Reading a nanobody interface with a Sulfurimonas nucleotidyltransferase domain protein

The starting design is a 122-residue nanobody that sits against helices, loops and a short strand of its target, a nucleotidyltransferase domain-containing protein from Sulfurimonas. All structures and binding effects here are computed, not measured.

Target: MAKIDKIKKIIHNINEIEFAYLFGSYAKNTQTDKSDIDIAVHVKEEYNNFDTKLKIHHKLEINLHKDIDLIILNNAKNFDLLEDIFNEGIILQDAKDDERILFELAKEHEIQDYKIFKRMLDVA

Starting binder: EVQLQASGGGLVQAGGSLRLSCAASGSFSRIQEWAWYRQSPGKERELVAKSSGDRGAYADSVKGRFTISNDAAKNTVDLQMNSLKPEDTAVYYCNAKVLNETPDRVTAYLVWGQGTQVTVSS

The predicted pose of the binder on its target:
Amino acid sequence: MAKIDKIKKIIHNINEIEFAYLFGSYAKNTQTDKSDIDIAVHVKEEYNNFDTKLKIHHKLEINLHKDIDLIILNNAKNFDLLEDIFNEGIILQDAKDDERILFELAKEHEIQDYKIFKRMLDVA
Amino acid sequence: EVQLQASGGGLVQAGGSLRLSCAASGSFSRIQEWAWYRQSPGKERELVAKSSGDRGAYADSVKGRFTISNDAAKNTVDLQMNSLKPEDTAVYYCNAKVLNETPDRVTAYLVWGQGTQVTVSS
């Protein structure tokens, strides 16, 4: 609880971030002392660039004193990872309006299409 | 641990209305968000509506006709379905993203309810 509250405060102070999730071992409570902290963020589109990713990554590492694995959700296409984030991720910050819930809805369609495609490739 | 109980399905004529309800019971800290899915014979399960806090999002096929709402005090989610069409015929499933909070940690996991049949006759 105290550690996740600290992460939430750091995320809240980064104006470029619309919404964010904690995922991976820290969200599943399977982390070790050597585990990276897995964080996924969706940024305002005008900040969807590499320099913003580096800035956010650096700010998280400095404040948390841990290795951070940062995912930018705006262009993410790893659907297995997205499904894990949506099902087991902990919301660190929600969007001001409906953007997060609409993002998840839209990605659910893409995940369903991906699963159908995978099944077609597995048919012998 | 957590069980979801869905109810309110049935047979209705086209143009009619139904209200589905889903209640969570068992041991958990809180429900982060709710969803309703449906599955028609021969089709993949599809997300119909999702609710988080006082917000809702809807699939295009039901927008304007269906309303999702939740009651955090009762740990329930409802789906009000108006202007029903034969193509809304499906088994409807609720699910919830459940949080377990201890002093040291928070975890999240997904729980599914059993389906409830909705049949819309022409």

Numbering runs sequentially along each chain, without an antibody scheme. The binder's CDR1 lies by target Ile91 and Arg100, CDR2 meets the acidic Asp94 to Asp98 loop and the following helix, and CDR3 reaches around Asn29 and Asn87. Framework residues lie farther along that helix. Each mutant is made from the current lead, initially this design, and compared with it.

Tell me whether p.Ser52Thr/p.Arg55Pro/p.Ala57Leu affects how the binder binds the target.

Prediction: It seems to; binding weakens greatly, so the lead stays. In CDR2, Arg55 forms salt bridges with target Asp94 and Asp98 and hydrogen bonds to the backbone between them. Proline can do neither. Thr52 drops the hydrogen bond to target Arg100, and binder Glu44 loses target Arg119, although Leu57 gains contact with target Asp98 and Leu102. Losing the arginine is a plausible cause, but it is not isolated.

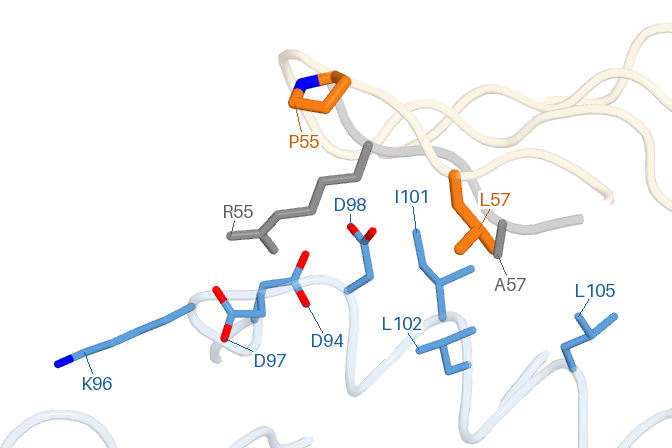
p.Ala57Leu and p.Arg55Pro near target Asp94, Asp98, Ile101 and Leu102, with old side chains gray, new ones orange and target residues blue. In every panel, a dashed line is a polar contact in that particular model; only those that persist from model to model count as bonds in the text.

Does p.Ser52Ala/p.Arg105Ser/p.Leu110Ala weaken or strengthen binding?

Prediction: Neither; it's steady, and the lead stays. Ala52 gives up the hydrogen bond to target Arg100. In CDR3, Ser105 touches target Asn29 without arginine's hydrogen bond, while Ala110 stays against target Asn87 and adds a backbone hydrogen bond. The original side chains look dispensable, unless gains and losses cancel.

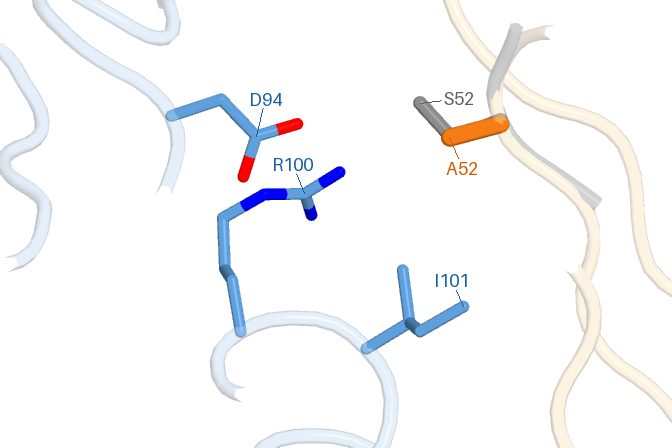
p.Ser52Ala beside target Asp94, Arg100 and Ile101.

Give me a call on p.Tyr109Gly: keep, cut, or indifferent?

Prediction: Indifferent; binding is flat, and the change is not adopted. This CDR3 position only grazes target Asn87 with either residue, so the ring probably contributes little.

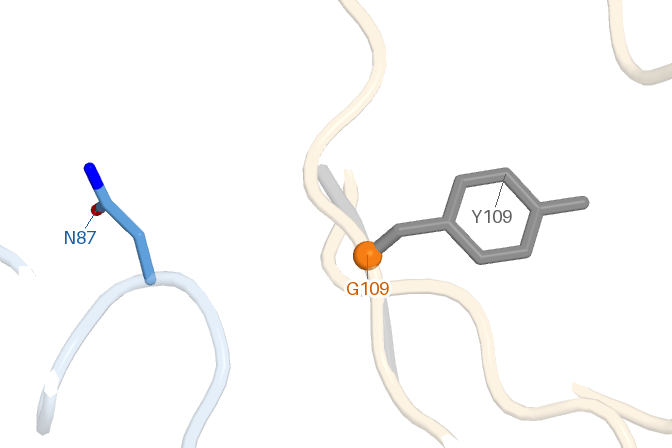
p.Tyr109Gly beside target Asn87.

Tell me whether p.Ser51Asp/p.Pro103Ser/p.Tyr109His affects binding.

Prediction: It seems to; binding weakens, and the mutant is dropped. Position 51 in CDR2 loses its faint contact with target Ile101, and position 103 in CDR3 with target Ala2. His109 still brushes target Asn87. Elsewhere, binder Glu44 loses target Ile116 and Arg119, and binder Leu47 loses target Leu105. An aspartate near an acidic surface may shift the fit, but no single change can be blamed.

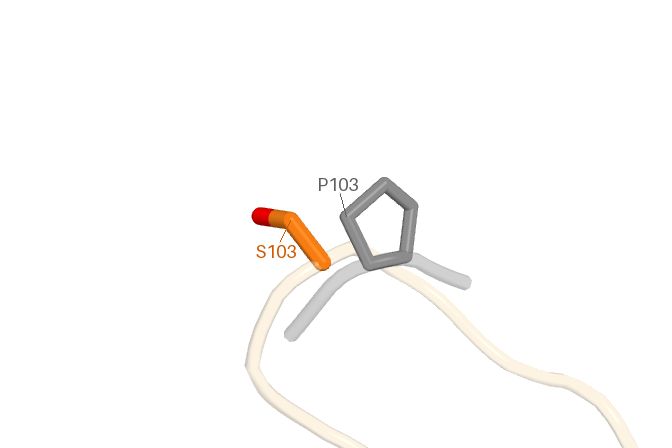
p.Pro103Ser, with no target residue close enough to draw.

Does p.Ala59Ser weaken or strengthen binding?

Prediction: Neither; it holds level, and the lead stays. Both small side chains at this CDR2 position just skim target Leu105, and the added hydroxyl finds no target partner.

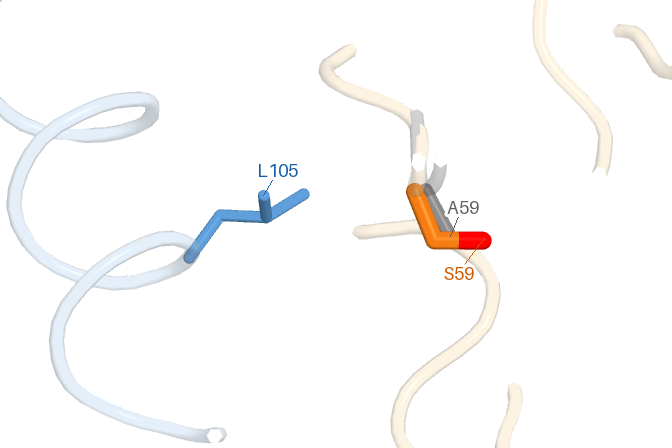
p.Ala59Ser beside target Leu105.

Give me a call on p.Ala108Gly: keep, cut, or indifferent?

Prediction: Cut; binding worsens. Ala108 in CDR3 rests against target Glu88, whereas glycine only brushes Ala27, Glu88 and Ile90. Removing the methyl group probably costs a snug contact and loosens the loop.

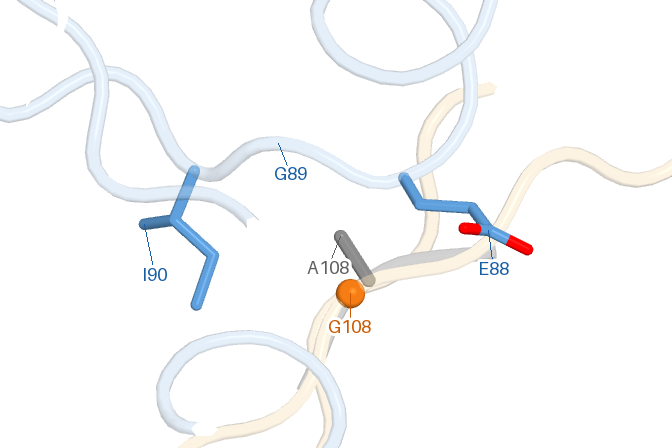
p.Ala108Gly beside target Glu88, Gly89 and Ile90.

Tell me whether p.Glu33Gln affects binding.

Prediction: It seems to; binding improves, and this becomes the current lead. Glu33 in CDR1 forms a salt bridge with target Arg100 but sits close to the like-charged Glu104. Neutral glutamine hydrogen-bonds to both, so relieving repulsion apparently outweighs losing the salt bridge. Binder Lys50 also gains a salt bridge to target Glu108. New hydrogen bonds from binder Gln32 to the target Ile91 backbone and binder Tyr37 to target Glu108 explain less, since weaker mutants show them too.

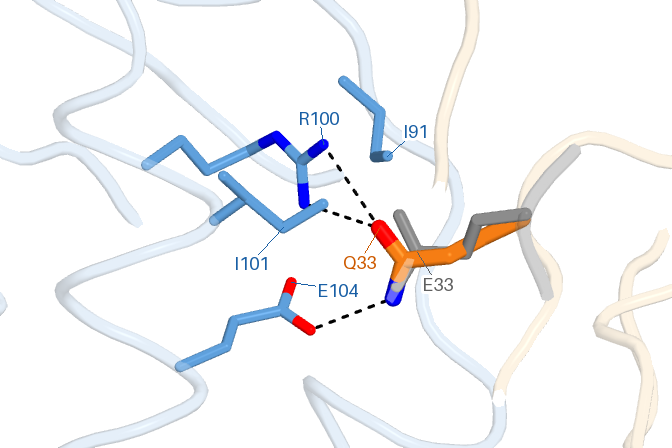
p.Glu33Gln beside target Ile91, Arg100, Ile101 and Glu104.

Does p.Pro103Met weaken or strengthen binding?

Prediction: Neither; it's steady, and proline stays. In the current lead, Pro103 makes a backbone hydrogen bond with target Ala2, which methionine hardly reaches. That peripheral contact seems to matter little.

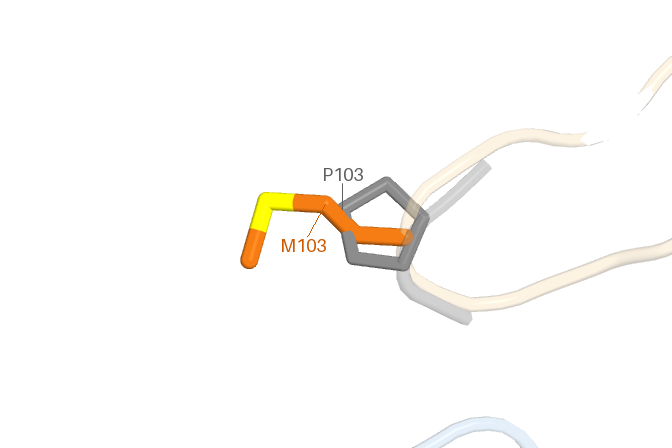
p.Pro103Met, with no target residue near enough to show.

Give me a call on p.Gly56Lys: keep, cut, or indifferent?

Prediction: Keep; binding improves, making this the current lead. Gly56 in CDR2 only skims target Asp98 and Ile101, while Lys56 hydrogen-bonds to Asp98 through its own backbone. No salt bridge appears, so replacing flexible glycine may simply steady the loop. The bond from binder Ser52 to target Arg100 disappears, again suggesting it is dispensable.

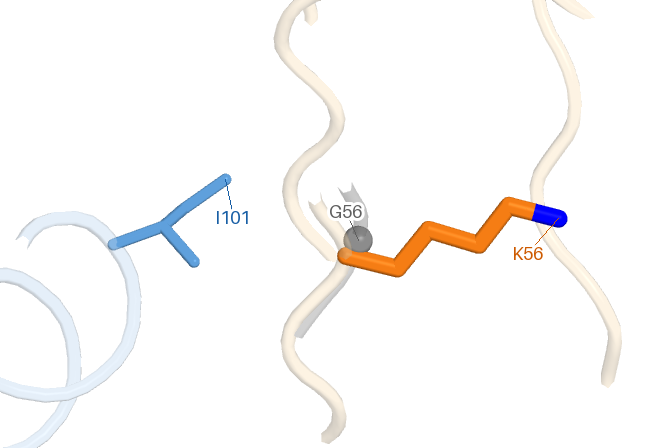
p.Gly56Lys beside target Ile101.

Tell me whether p.Lys56Thr affects binding.

Prediction: It doesn't appear to, so lysine stays for now. Threonine retains the backbone hydrogen bond to target Asp98, which suggests that loop shape matters here more than positive charge.

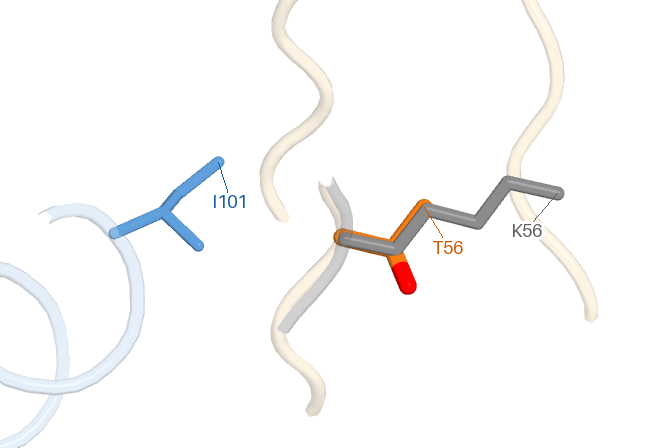
p.Lys56Thr beside target Ile101.

Does p.Gln32Leu weaken or strengthen binding?

Prediction: It weakens greatly, and the mutant is dropped. Gln32 in CDR1 lies against target Ile91 and hydrogen-bonds to its backbone, which leucine's side chain cannot do. The mutant cannot be placed reliably on the target, so its contacts are unknown, but the strand edge probably needs a polar partner.

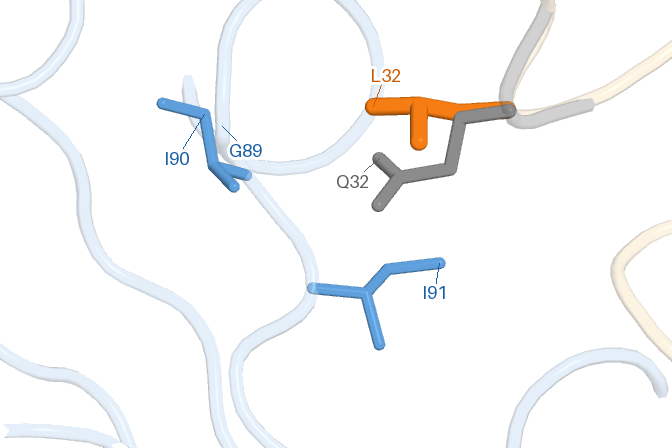
p.Gln32Leu laid onto the earlier design's pose, beside target Gly89, Ile90 and Ile91.

Give me a call on p.Gln33Tyr/p.Arg55Asn/p.Ala108Ser: keep, cut, or indifferent?

Prediction: Cut; binding worsens sharply, with no dependable binding arrangement. The changes replace Gln33's link between target Arg100 and Glu104, Arg55's hold on the acidic loop, and Ala108, which now also makes a backbone hydrogen bond with target Ala27. Tyrosine may be too bulky and asparagine too short and uncharged, but their effects cannot be separated.

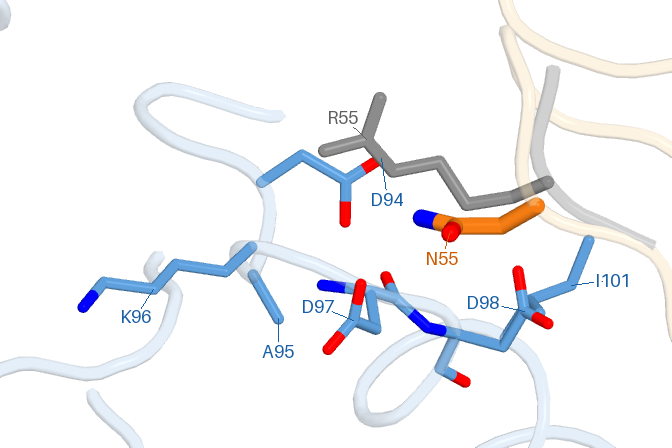
p.Arg55Asn laid onto the earlier design's pose, beside target Asp94 through Asp98 and Ile101.

Tell me whether p.Lys56Thr/p.Thr107Tyr/p.Tyr109Val affects binding.

Prediction: It seems to; binding improves, and all three changes enter the current lead. Thr56 keeps the backbone bond to target Asp98. Tyr107 lies against target Lys28 and Asn29, as threonine does, but loses Ala27. Val109 has no lasting target contact, and binder Leu99 now meets target Ile90. Since p.Lys56Thr alone is neutral, the CDR3 pair is the likelier source, though the contacts do not clearly explain the gain.

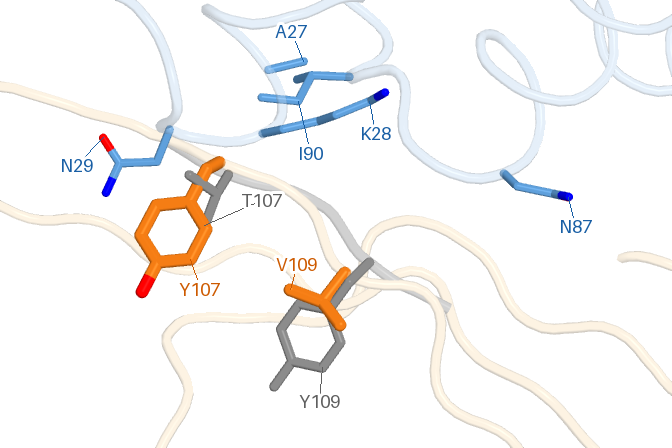
p.Thr107Tyr and p.Tyr109Val near target Ala27, Lys28, Asn29, Asn87 and Ile90.

Does p.Gln33Leu weaken or strengthen binding?

Prediction: It weakens, so glutamine stays. Leucine only grazes target Arg100 and Glu104 and cannot hydrogen-bond to their charged groups. Binder Thr56 also loses its bond to target Asp98. Removing the negative charge is apparently not enough, and this position seems to need a polar group.

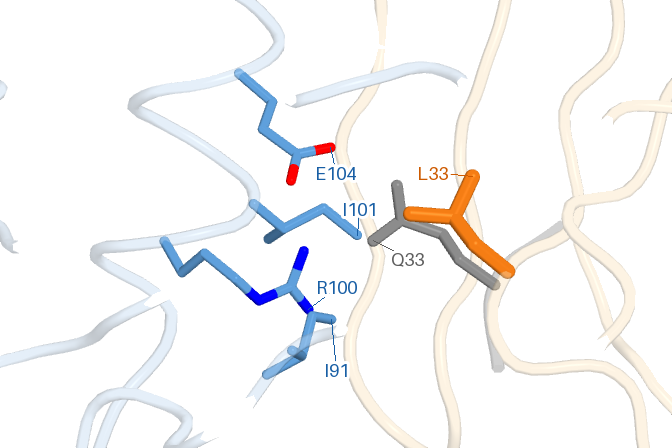
p.Gln33Leu beside target Ile91, Arg100, Ile101 and Glu104.

Give me a call on p.Arg105Tyr: keep, cut, or indifferent?

Prediction: Indifferent; binding is flat, and arginine stays. Tyrosine trades the hydrogen bond to target Asn29 for simple contact. Together with the earlier serine mutant, this suggests a tolerant position.

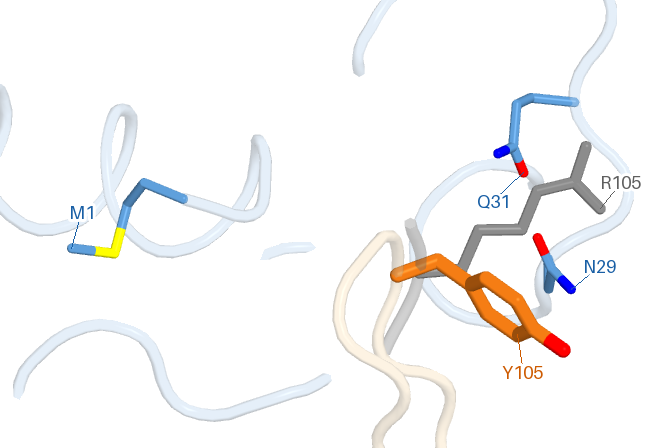
p.Arg105Tyr beside target Met1, Asn29 and Gln31.

Tell me whether p.Gln33Tyr/p.Arg55Met/p.Asp104His affects binding.

Prediction: It seems to; binding weakens greatly, and the lead stays. No trustworthy complex emerges. Binder Asp104 in CDR3 has no lasting target contact to lose, so suspicion falls on the other changes. Tyrosine again displaces the amide between target Arg100 and Glu104, and methionine has length but lacks the charge and hydrogen-bond donors that suit the acidic loop.

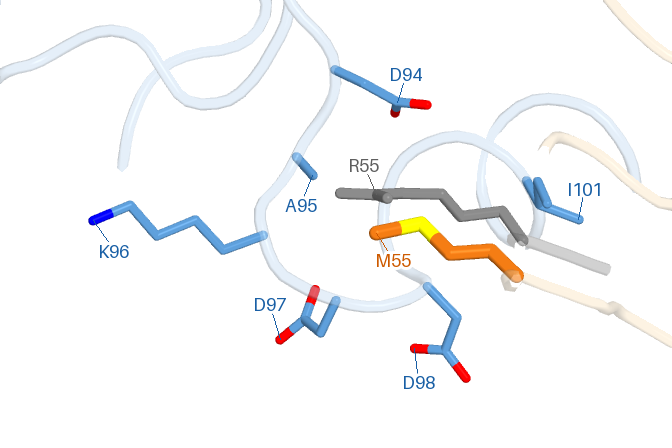
p.Arg55Met laid onto the earlier design's pose, beside target Asp94 through Asp98 and Ile101.

The best design overall is p.Glu33Gln/p.Gly56Thr/p.Thr107Tyr/p.Tyr109Val. It is predicted to bind far better than the start, with a confidently modelled interface.

Final binder: EVQLQASGGGLVQAGGSLRLSCAASGSFSRIQQWAWYRQSPGKERELVAKSSGDRTAYADSVKGRFTISNDAAKNTVDLQMNSLKPEDTAVYYCNAKVLNETPDRVYAVLVWGQGTQVTVSS

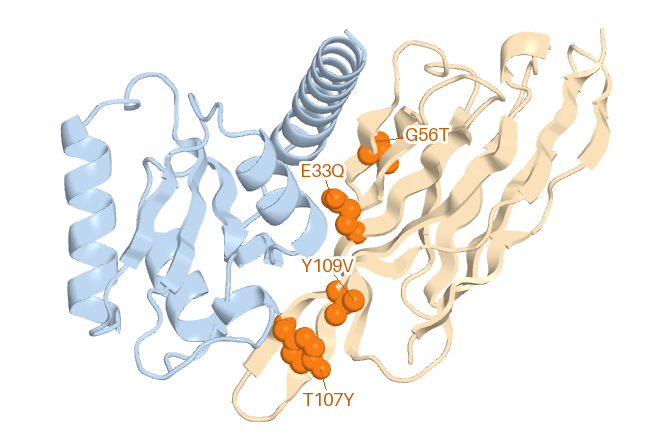
The whole final complex, with the target pale blue, the binder pale orange and side chains that differ from the start as orange spheres.

For this target, the predictions favor glutamine at binder position 32 against the Ile91 backbone, and a neutral amide at 33 between Arg100 and Glu104. They favor arginine at 55 for the acidic loop, although it is only ever replaced alongside other changes. Binder position 56 does better with lysine or threonine than glycine, and 108 with alanine than glycine. Tyr107 and Val109 are favored as a pair.

Binder Lys50 pairs with target Glu104 and Glu108, Glu44 with target Arg119, and Lys97 with the backbone of target Phe86 and Gly89, though none is tested directly. Binder positions 59, 103 and 105 tolerate the single changes tried. The predictions argue against leucine at 32 or 33, negative charge at 33, and combinations that remove Arg55.